# An antibody Fv against a bacterial tRNA-specific adenosine deaminase

The surface that this antibody covered on tRNA-specific adenosine deaminase comprised a helical stretch near the C-terminus, the tail beyond it and neighboring loops. All structures, and all judgments of whether binding rose, fell or held, came from computation rather than measurement.

Target: MRRALELAARAADDGDVPVGAVVLDPAGVVIGEGRNLREVEGDPTAHAEVVALREAARHTGSWRLEGCTLVVTLEPCPMCAGAAMLARISRIVLGAWDPKLGATGSVWDVVRDRRATHRIEVVGGVLQREASRQLLDFFGERR

Starting Fv: VH: EVQLVESGGGLIQPGGSLRLSCAASGFTISDYEMSWVRQAPGKGLEWVSVIDTGGRIEYADSVKGRFTISRDNSKNTLYLQMSSLRAEDTAVYYCARLNYILMIYWGQGTMVTVSS VL: DIQMTQSPFTLSASVGDRVTITCRASQSISINLNWYQQKPGKAPKLLIYAVDSLKSGVPSRFSGSESGTDFTLTISSLQPEDFATYYCQQNYAFPWTFGQGTKVEIK

Predicted complex (target, then binder):
Amino acid sequence: MRRALELAARAADDGDVPVGAVVLDPAGVVIGEGRNLREVEGDPTAHAEVVALREAARHTGSWRLEGCTLVVTLEPCPMCAGAAMLARISRIVLGAWDPKLGATGSVWDVVRDRRATHRIEVVGGVLQREASRQLLDFFGERR
Amino acid sequence: EVQLVESGGGLIQPGGSLRLSCAASGFTISDYEMSWVRQAPGKGLEWVSVIDTGGRIEYADSVKGRFTISRDNSKNTLYLQMSSLRAEDTAVYYCARLNYILMIYWGQGTMVTVSS
Amino acid sequence: DIQMTQSPFTLSASVGDRVTITCRASQSISINLNWYQQKPGKAPKLLIYAVDSLKSGVPSRFSGSESGTDFTLTISSLQPEDFATYYCQQNYAFPWTFGQGTKVEIK
């Protein structure tokens, strides 16, 4: 989680919402990193989770990330939760829950829905206070 | 400059209906979450409702089923449609613009009095 | 629903005094605790968010702290402009709820 928080801070420095993500292989090695690049790249899909998943897939040479863990500072939105599911991610570890767009338990739960083609374990609240503070500080001073 | 101006308050009989307006300037209303908060005379603050940028809505239990939050993006205006009004709905109604989940910008409020 | 219990309801103090206001949440709310100031006839103003983050333009004599589910607003040296009503508010879960308020009055 600390690596993901560092990546989130870099997104904030660029004026993006501070979200960071890493993908870990089954041995716990970081094989993909991402930060929110939506504003910087002008790309509506450049969320931290998607960037990290793409890098991990390039690293492994496969679209399948079975046994891998997606670690993210903010609960995935529906797009990112779907991306994790299609990549066959086994576990999502998240910092802050997202009451606005959270799709792994808060607003929706797309990764544990009975109709989902792949189910993902969700672990929330990891360094939740730090992840929440990063987001709140970003928005508390924004115009 | 971000400004919010509420209007549409007044005296109404119990069971009546009233629509409050919150005219926004200095920002585009569709880009931000918006909320209503009320305060009965001499009493504390009570959160009423929020609408997010995608149109998802939450209400306090005390108003659910009777109040409807909405916005008209072409007029840059937030609304609160109130129906089946009760004496306990008597309050100053504030609109607020949120950054994320933080209520940072507030209007000056409009008074609603529900009395026979 | 999460109840926010503020104390005291009314506080009399002199200019220069250290003032402490307490707010207790009925359950854990992480850092989702905010403090508002409201002067008579005016809208509330956000002072502190996330327990202890001062909003821009808020004087450094204001501070926030926490211990478990107890939260504290402190004014280190009360000024004439600080006589107002203060509210805590949780934004952890819907419905969002406020404390009952603490009126700070001139002694």
């Amino acid at each position: 989680m600390r690596r993901a928080l560092e990546l989130a801070a870099r997104a904030a420095d660029d004026g993006d919402v501070p979200v960071g993500a890493v993908v870990l292989d089954p041995a716990g090695v970081v094989i993909g990193e991402g930060r929110n690049l939506r504003e910087v790249e002008g790309d509506p899909t450049a969320h931290a989770e998607v960037v990290a998943l793409r890098e991990a897939a390039r690293h492994t040479g496969s679209w399948r990330l079975e046994g891998c863990t997606l670690v993210v500072t903010l609960e995935p939105c529906p797009m990112c939760a779907g991306a994790a599911m299609l990549a066959r991610i086994s576990r999502i570890v998240l910092g802050a829950w997202d009451p606005k767009l959270g799709a792994t338990g808060s607003v929706w739960d797309v990764v544990r829905d009975r109709r989902a083609t792949h189910r993902i374990e969700v672990v929330g609240g990891v360094l939740q206070r730090e992840a929440s503070r990063q987001l709140l500080d970003f928005f508390g001073e924004r115009r | 400059e971000v400004q919010l101006v509420e209007s549409g308050g007044g005296l109404i009989q119990p069971g009546g209906s009233l629509r409050l307006s919150c005219a926004a300037s200095g920002f585009t209303i569709s880009d931000y979450e918006m909320s209503w908060v009320r305060q009965a005379p001499g009493k504390g603050l009570e959160w009423v409702s929020v609408i997010d940028t995608g149109g998802r809505i939450e209400y306090a239990d005390s108003v659910k089923g009777r109040f409807t939050i909405s916005r008209d993006n072409s007029k840059n205006t937030l609304y609160l449609q109130m129906s089946s009004l009760r004496a306990e709905d008597t309050a100053v109604y504030y609109c607020a613009r949120l950054n994320y989940i933080l209520m940072i910008y507030w209007g000056q409020g409009t008074m609603v009095t529900v009395s026979s | 629903d999460i109840q926010m219990t503020q104390s005291p309801f009314t506080l009399s103090a002199s200019v220069g005094d250290r003032v402490t206001i307490t707010c207790r949440a009925s359950q854990s709310i992480s850092i989702n605790l905010n403090w508002y100031q409201q002067k008579p006839g005016k809208a509330p103003k956000l002072l502190i968010y996330a327990v202890d983050s001062l909003k821009s333009g808020v004087p450094s004599r204001f501070s926030g702290s926490e211990s478990g589910t107890d939260f504290t607003l402190t004014i280190s040296s009360l000024q004439p402009e600080d006589f107002a009503t203060y509210y805590c508010q949780q934004n952890y879960a819907f419905p969002w709820t406020f404390g009952q308020g603490t009126k700070v009055e001139i002694k």

Antibody residues carry H: (heavy chain) or L: (light chain) and are numbered sequentially along each chain; target residues have no prefix. At the start, CDR-H3 lay against L136 and F139, the other heavy-chain loops met K100, and the light chain followed the helical face from R129 to E141. Each mutant was compared with its parent, the best design up to that point.

## L:S30D and L:N32Y

The predicted verdict on L:S30D with L:N32Y was neutral, and the parent stayed. Both CDR-L1 positions had made little or no contact. The aspartate formed a salt bridge with R129, while the tyrosine hydrogen-bonded to S132 and lay against L136. These new contacts brought no evident benefit.

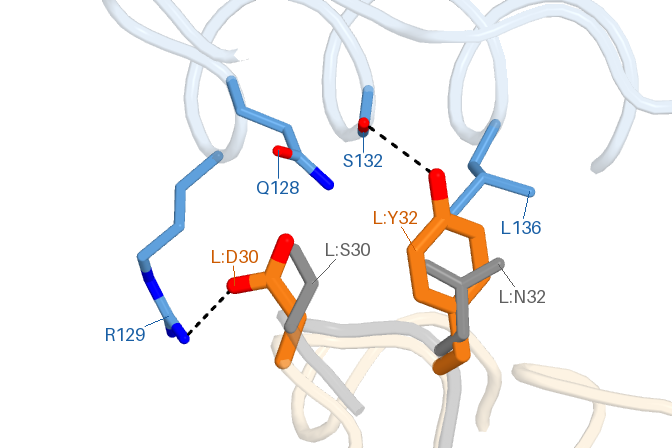
L:S30D and L:N32Y near Q128, R129, S132 and L136, with old side chains gray, new ones orange and target residues blue. Each close-up shows one of several predicted models, with close polar atoms joined by dashes; only those that persist from model to model count as bonds in the text.

## H:E33D and L:Y49W

With H:E33D and L:Y49W, the Fv was predicted to bind more tightly, and this mutant became the parent. The shorter CDR-H1 acid kept its salt bridge to K100. At framework position L:49, tryptophan retained tyrosine's contacts with L136 and G140, spread over D137 and E141, and hydrogen-bonded to D137 instead of E141.

Elsewhere, H:Y100 gained a hydrogen bond to D98 and contact with L135, while L:K55 lost its bond to the G140 backbone. The broader ring plausibly helped, though neither mutation was tested alone.

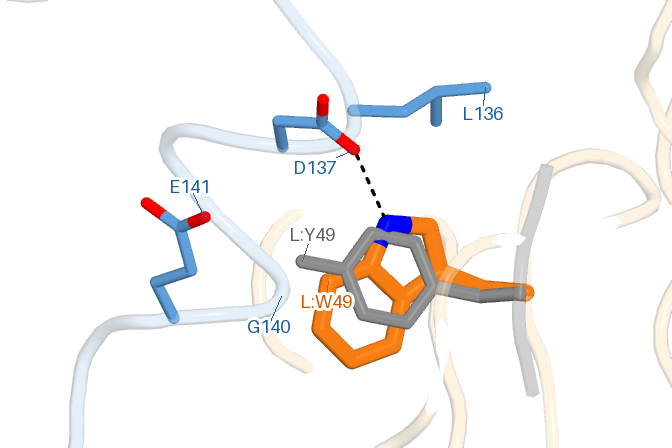
L:Y49W beside L136, D137, G140 and E141.

## H:N99E and H:I104F

For H:N99E with H:I104F, computed affinity was far lower than the parent's. In CDR-H3, the asparagine had hydrogen-bonded to the backbones of F139 and R142; glutamate merely rested against R143. Phenylalanine made fuller contact with G140, but H:R97 lost its bond to the R143 backbone and H:Y100 lost D98 and L135. A carboxylate cannot donate hydrogen bonds as an amide does, which may have loosened the tail.

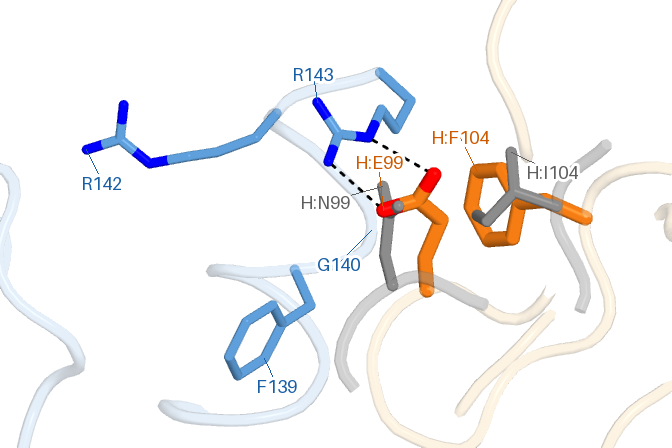
H:N99E and H:I104F with F139, G140, R142 and R143.

## H:D52F, H:Y100W, H:L102I and L:S30D

H:D52F, H:Y100W, H:L102I and L:S30D together gave a predicted affinity gain and were carried forward. In CDR-H2, phenylalanine lay against K100, which aspartate had only grazed. H:W100 kept the tyrosine's contacts, including the D98 hydrogen bond, and also packed against D98. H:I102 reached F139 as well as L136, and L:D30 hydrogen-bonded to Q128 and S132.

Fuller nonpolar coverage, including the hydrocarbon stem of K100, was a reasonable explanation, but the credit could not be divided.

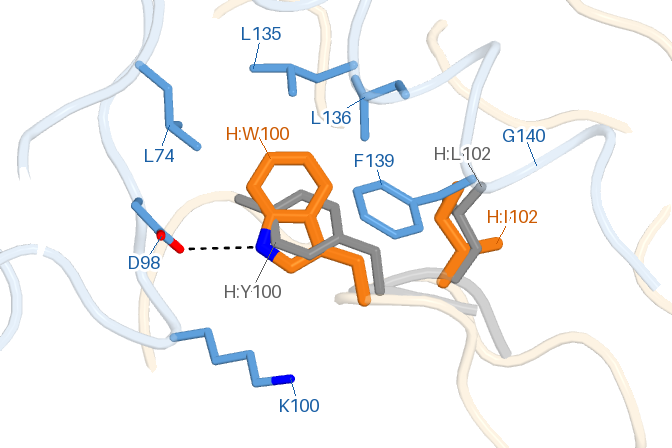
H:Y100W and H:L102I among D98, K100, L135, L136 and F139.

## H:R97K and L:N91G

Carrying H:R97K and L:N91G, the Fv was expected to bind far worse than the parent. Lysine kept the charge at the base of CDR-H3 but lost arginine's hydrogen bond to the R143 backbone. L:91 remained marginal to P99. Despite some new contacts along the tail, H:W100 lost its D98 bond, H:I101 lost P99 and H:I102 lost F139, suggesting a less well seated loop.

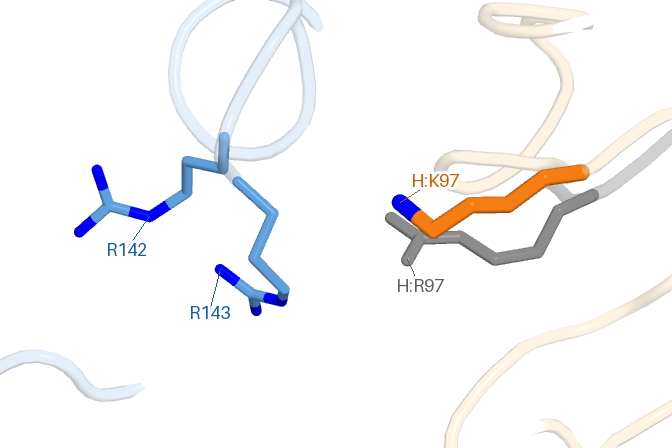
H:R97K near R142 and R143.

## L:I31S, L:N32S, L:W49F and L:S53T

The computed verdict on L:I31S, L:N32S, L:W49F and L:S53T was a large loss. No reliable binding geometry emerged, so only the former contacts could be read. L:I31 had covered S132, R133 and L136, L:W49 had hydrogen-bonded to D137 and the L136 backbone, and L:S53 to R133 and D137; L:N32 was peripheral. Serine's small size and phenylalanine's lack of a donor may both have mattered.

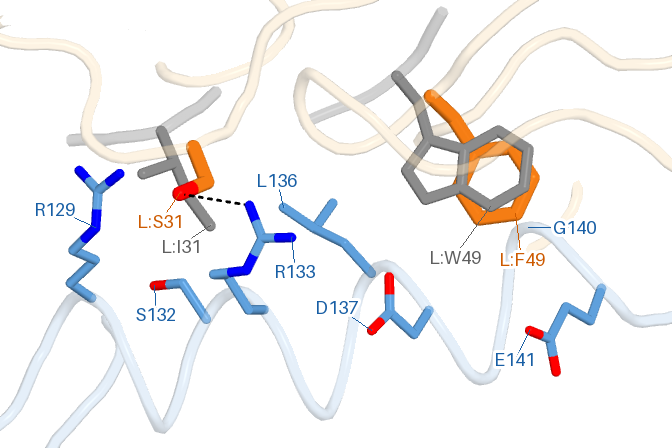
L:W49F and L:I31S along S132, R133, L136 and D137.

## L:N32Y, L:N91G and L:F94Y

With L:N32Y, L:N91G and L:F94Y, modelled binding was about as tight as before, and the parent was retained. L:Y32 hydrogen-bonded to the W97 backbone and touched P99 and L136, while both CDR-L3 positions stayed at the fringe of P99. Since L:N91G was tolerated here, H:R97K was the likelier cause of the earlier loss.

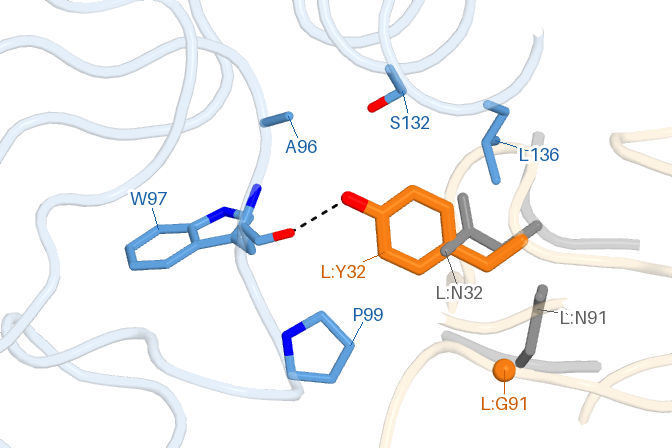
L:N32Y and L:N91G near W97, P99 and L136.

## H:I101W, H:I104F, L:Y92V and L:F94G

For H:I101W, H:I104F, L:Y92V and L:F94G, predicted affinity fell sharply, and the Fv could not be placed with confidence. H:I101 had contacted P99 and L136, and H:I104 had met G140; the two light-chain rings had only brushed the target. Crowding within CDR-H3 was possible, but unproven.

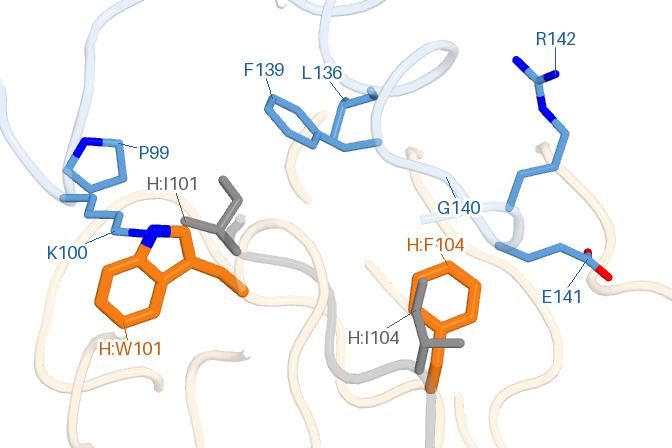
H:I101W and H:I104F with P99, L136, F139 and G140.

## H:F52I, H:R56N, L:W49Y and L:F94P

H:F52I, H:R56N, L:W49Y and L:F94P were flagged for a predicted loss of affinity. Isoleucine still met K100, and L:94 remained peripheral. The shorter asparagine, however, gave up arginine's hydrogen bonds to the P99 and K100 backbones and scarcely reached V107. Tyrosine kept L136 and G140 but lost tryptophan's hydrogen bonds and its coverage of D137 and E141. A new salt bridge from L:D30 to R129 and the restored L:K55 bond apparently did not compensate.

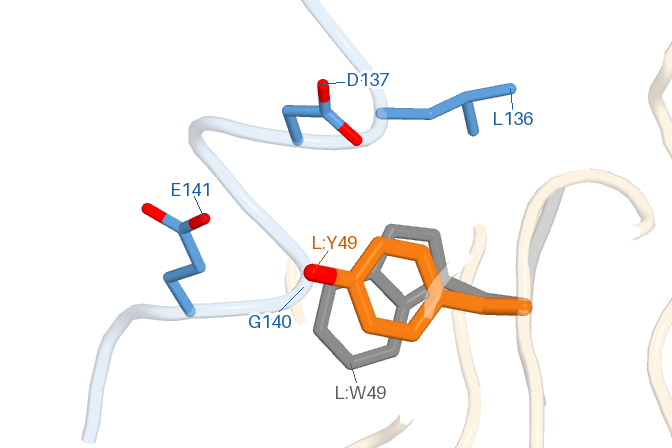
L:W49Y beside L136, D137, G140 and E141.

## H:D33W, H:I102T and L:S53H

Carrying H:D33W, H:I102T and L:S53H, the Fv was predicted to bind far worse, with no dependable model of the complex. The mutations removed the acid paired with K100, put a polar group where isoleucine had met L136 and F139, and enlarged the serine that bridged R133 and D137. Any of these could have been costly.

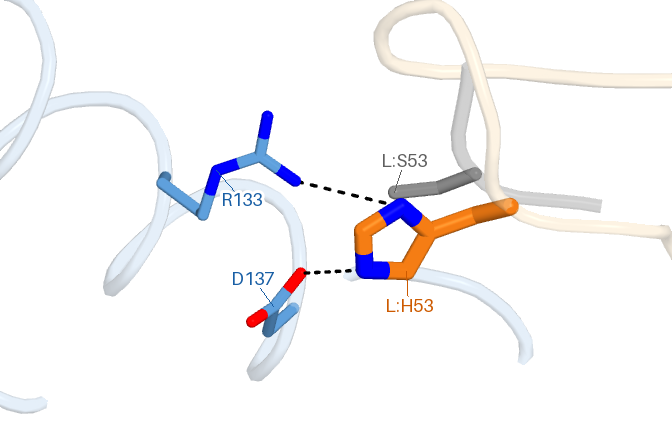
L:S53H with R133 and D137.

## H:F52W, H:R97G, H:I104F and L:W49Y

The modelled verdict on H:F52W, H:R97G, H:I104F and L:W49Y was a loss. The new heavy-chain rings kept their contacts with K100 and G140. Glycine abandoned R143, and H:N99 lost its bond to R142. L:Y49 touched G140 and hydrogen-bonded to E141 but left L136 and D137. Weaker anchoring of both helix and tail was the likely cost.

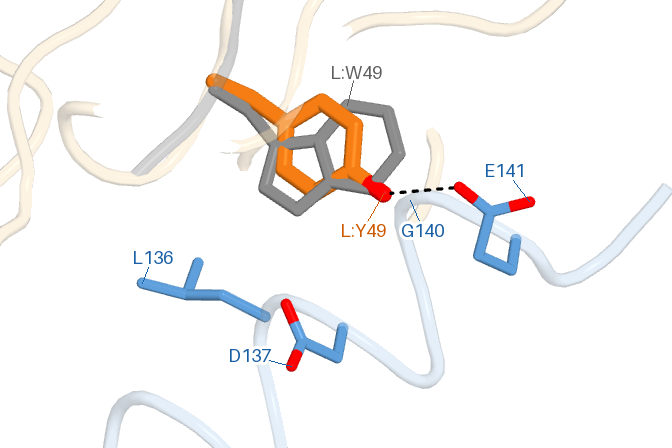
L:W49Y against L136, D137, G140 and E141.

## H:Y32H, H:R97P, H:Y105L and L:I31L

With H:Y32H, H:R97P, H:Y105L and L:I31L, computed binding was less tight. The two tyrosines had only skimmed R143, whereas proline removed a hydrogen bond to its backbone. Leucine at L:31 contacted R129 and R133 but left S132 and L136, suggesting that branching mattered on this helix as well as hydrophobicity.

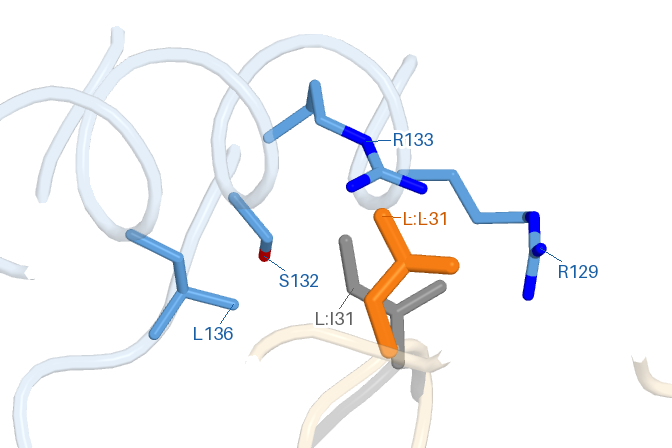
L:I31L beside R129, S132, R133 and L136.

## H:I101V, L:F94Y and L:W96F

For H:I101V, L:F94Y and L:W96F, predicted affinity was higher, and this mutant became the parent. Valine kept P99 but released L136, tyrosine settled against P99, and L:96 made no lasting target contact in either form. H:R56 lost its bond to the P99 backbone. The contacts did not readily explain the gain, and L:F94Y had earlier been part of a neutral mutant.

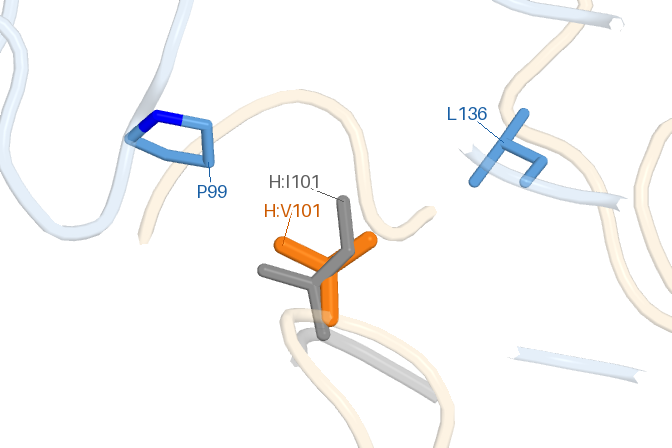
H:I101V with P99 and L136.

## H:D33W and H:R56W

H:D33W with H:R56W drew a prediction of greatly reduced affinity. H:W33 still touched K100 but could form no salt bridge. H:W56 kept W108 while losing V107 and the hydrogen bond to the K100 backbone, and H:W100 no longer packed against L74 or D98. Aromatic bulk seemed a poor substitute for the polar hold on K100.

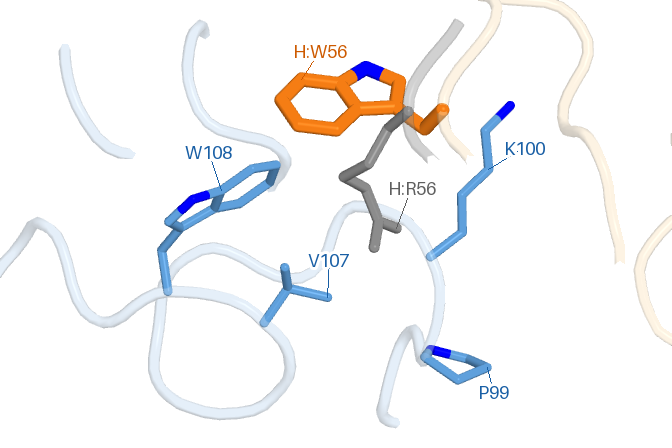
H:R56W near P99, K100, V107 and W108.

## H:N99I, H:W100Y, L:I31Q and L:D52E

Carrying H:N99I, H:W100Y, L:I31Q and L:D52E, the Fv was expected to bind far worse, and its position on the target was uncertain. Isoleucine lacked the amide that had held the tail, glutamine made a nonpolar helix contact polar, and glutamate lengthened the acid paired with R133. Tyrosine had served at H:100 in earlier parents, so that reversion alone seemed an unlikely cause.

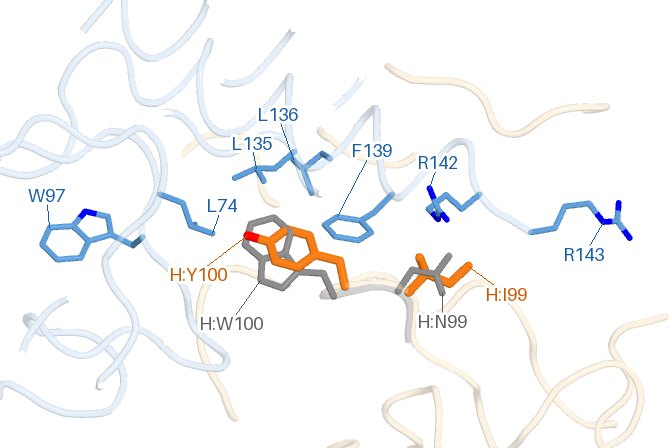
H:W100Y and H:N99I with L74, L135, L136, F139 and R142.

## The final design

The best design carried H:E33D, H:D52F, H:Y100W, H:I101V, H:L102I, L:S30D, L:Y49W, L:F94Y and L:W96F. It was predicted to bind far better than the starting Fv, with a confidently modelled interface.

Final Fv: VH: EVQLVESGGGLIQPGGSLRLSCAASGFTISDYDMSWVRQAPGKGLEWVSVIFTGGRIEYADSVKGRFTISRDNSKNTLYLQMSSLRAEDTAVYYCARLNWVIMIYWGQGTMVTVSS VL: DIQMTQSPFTLSASVGDRVTITCRASQSIDINLNWYQQKPGKAPKLLIWAVDSLKSGVPSRFSGSESGTDFTLTISSLQPEDFATYYCQQNYAYPFTFGQGTKVEIK

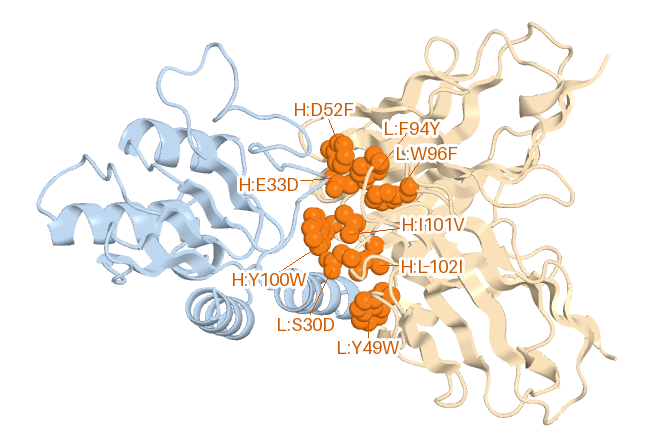
The final complex, with the target pale blue, the binder pale orange and side chains that differ from the start as orange spheres.

## What the target wants from a binder

The predictions favored nonpolar coverage of L136 and F139, with tryptophan at H:100 and L:49 and isoleucine at H:102 and L:31. Around K100 they favored an acid at H:33, phenylalanine at H:52 and a backbone-binding arginine at H:56. Valine at H:101 and tyrosine at L:94 covered P99.

Polar anchors completed the interface: H:R97 and H:N99 on the tail's backbone, a small hydroxyl at L:53 bonding to R133 and D137, and acids at L:52 and L:66 facing R133 and R129.

The predictions argued against replacing H:R97 or H:N99, trading the polar partners of K100 for tryptophan, shrinking L:W49, or placing phenylalanine at H:104. Added contacts from L:Y32 brought no evident gain. Because mutations always came in groups, these preferences for individual positions remained inferences.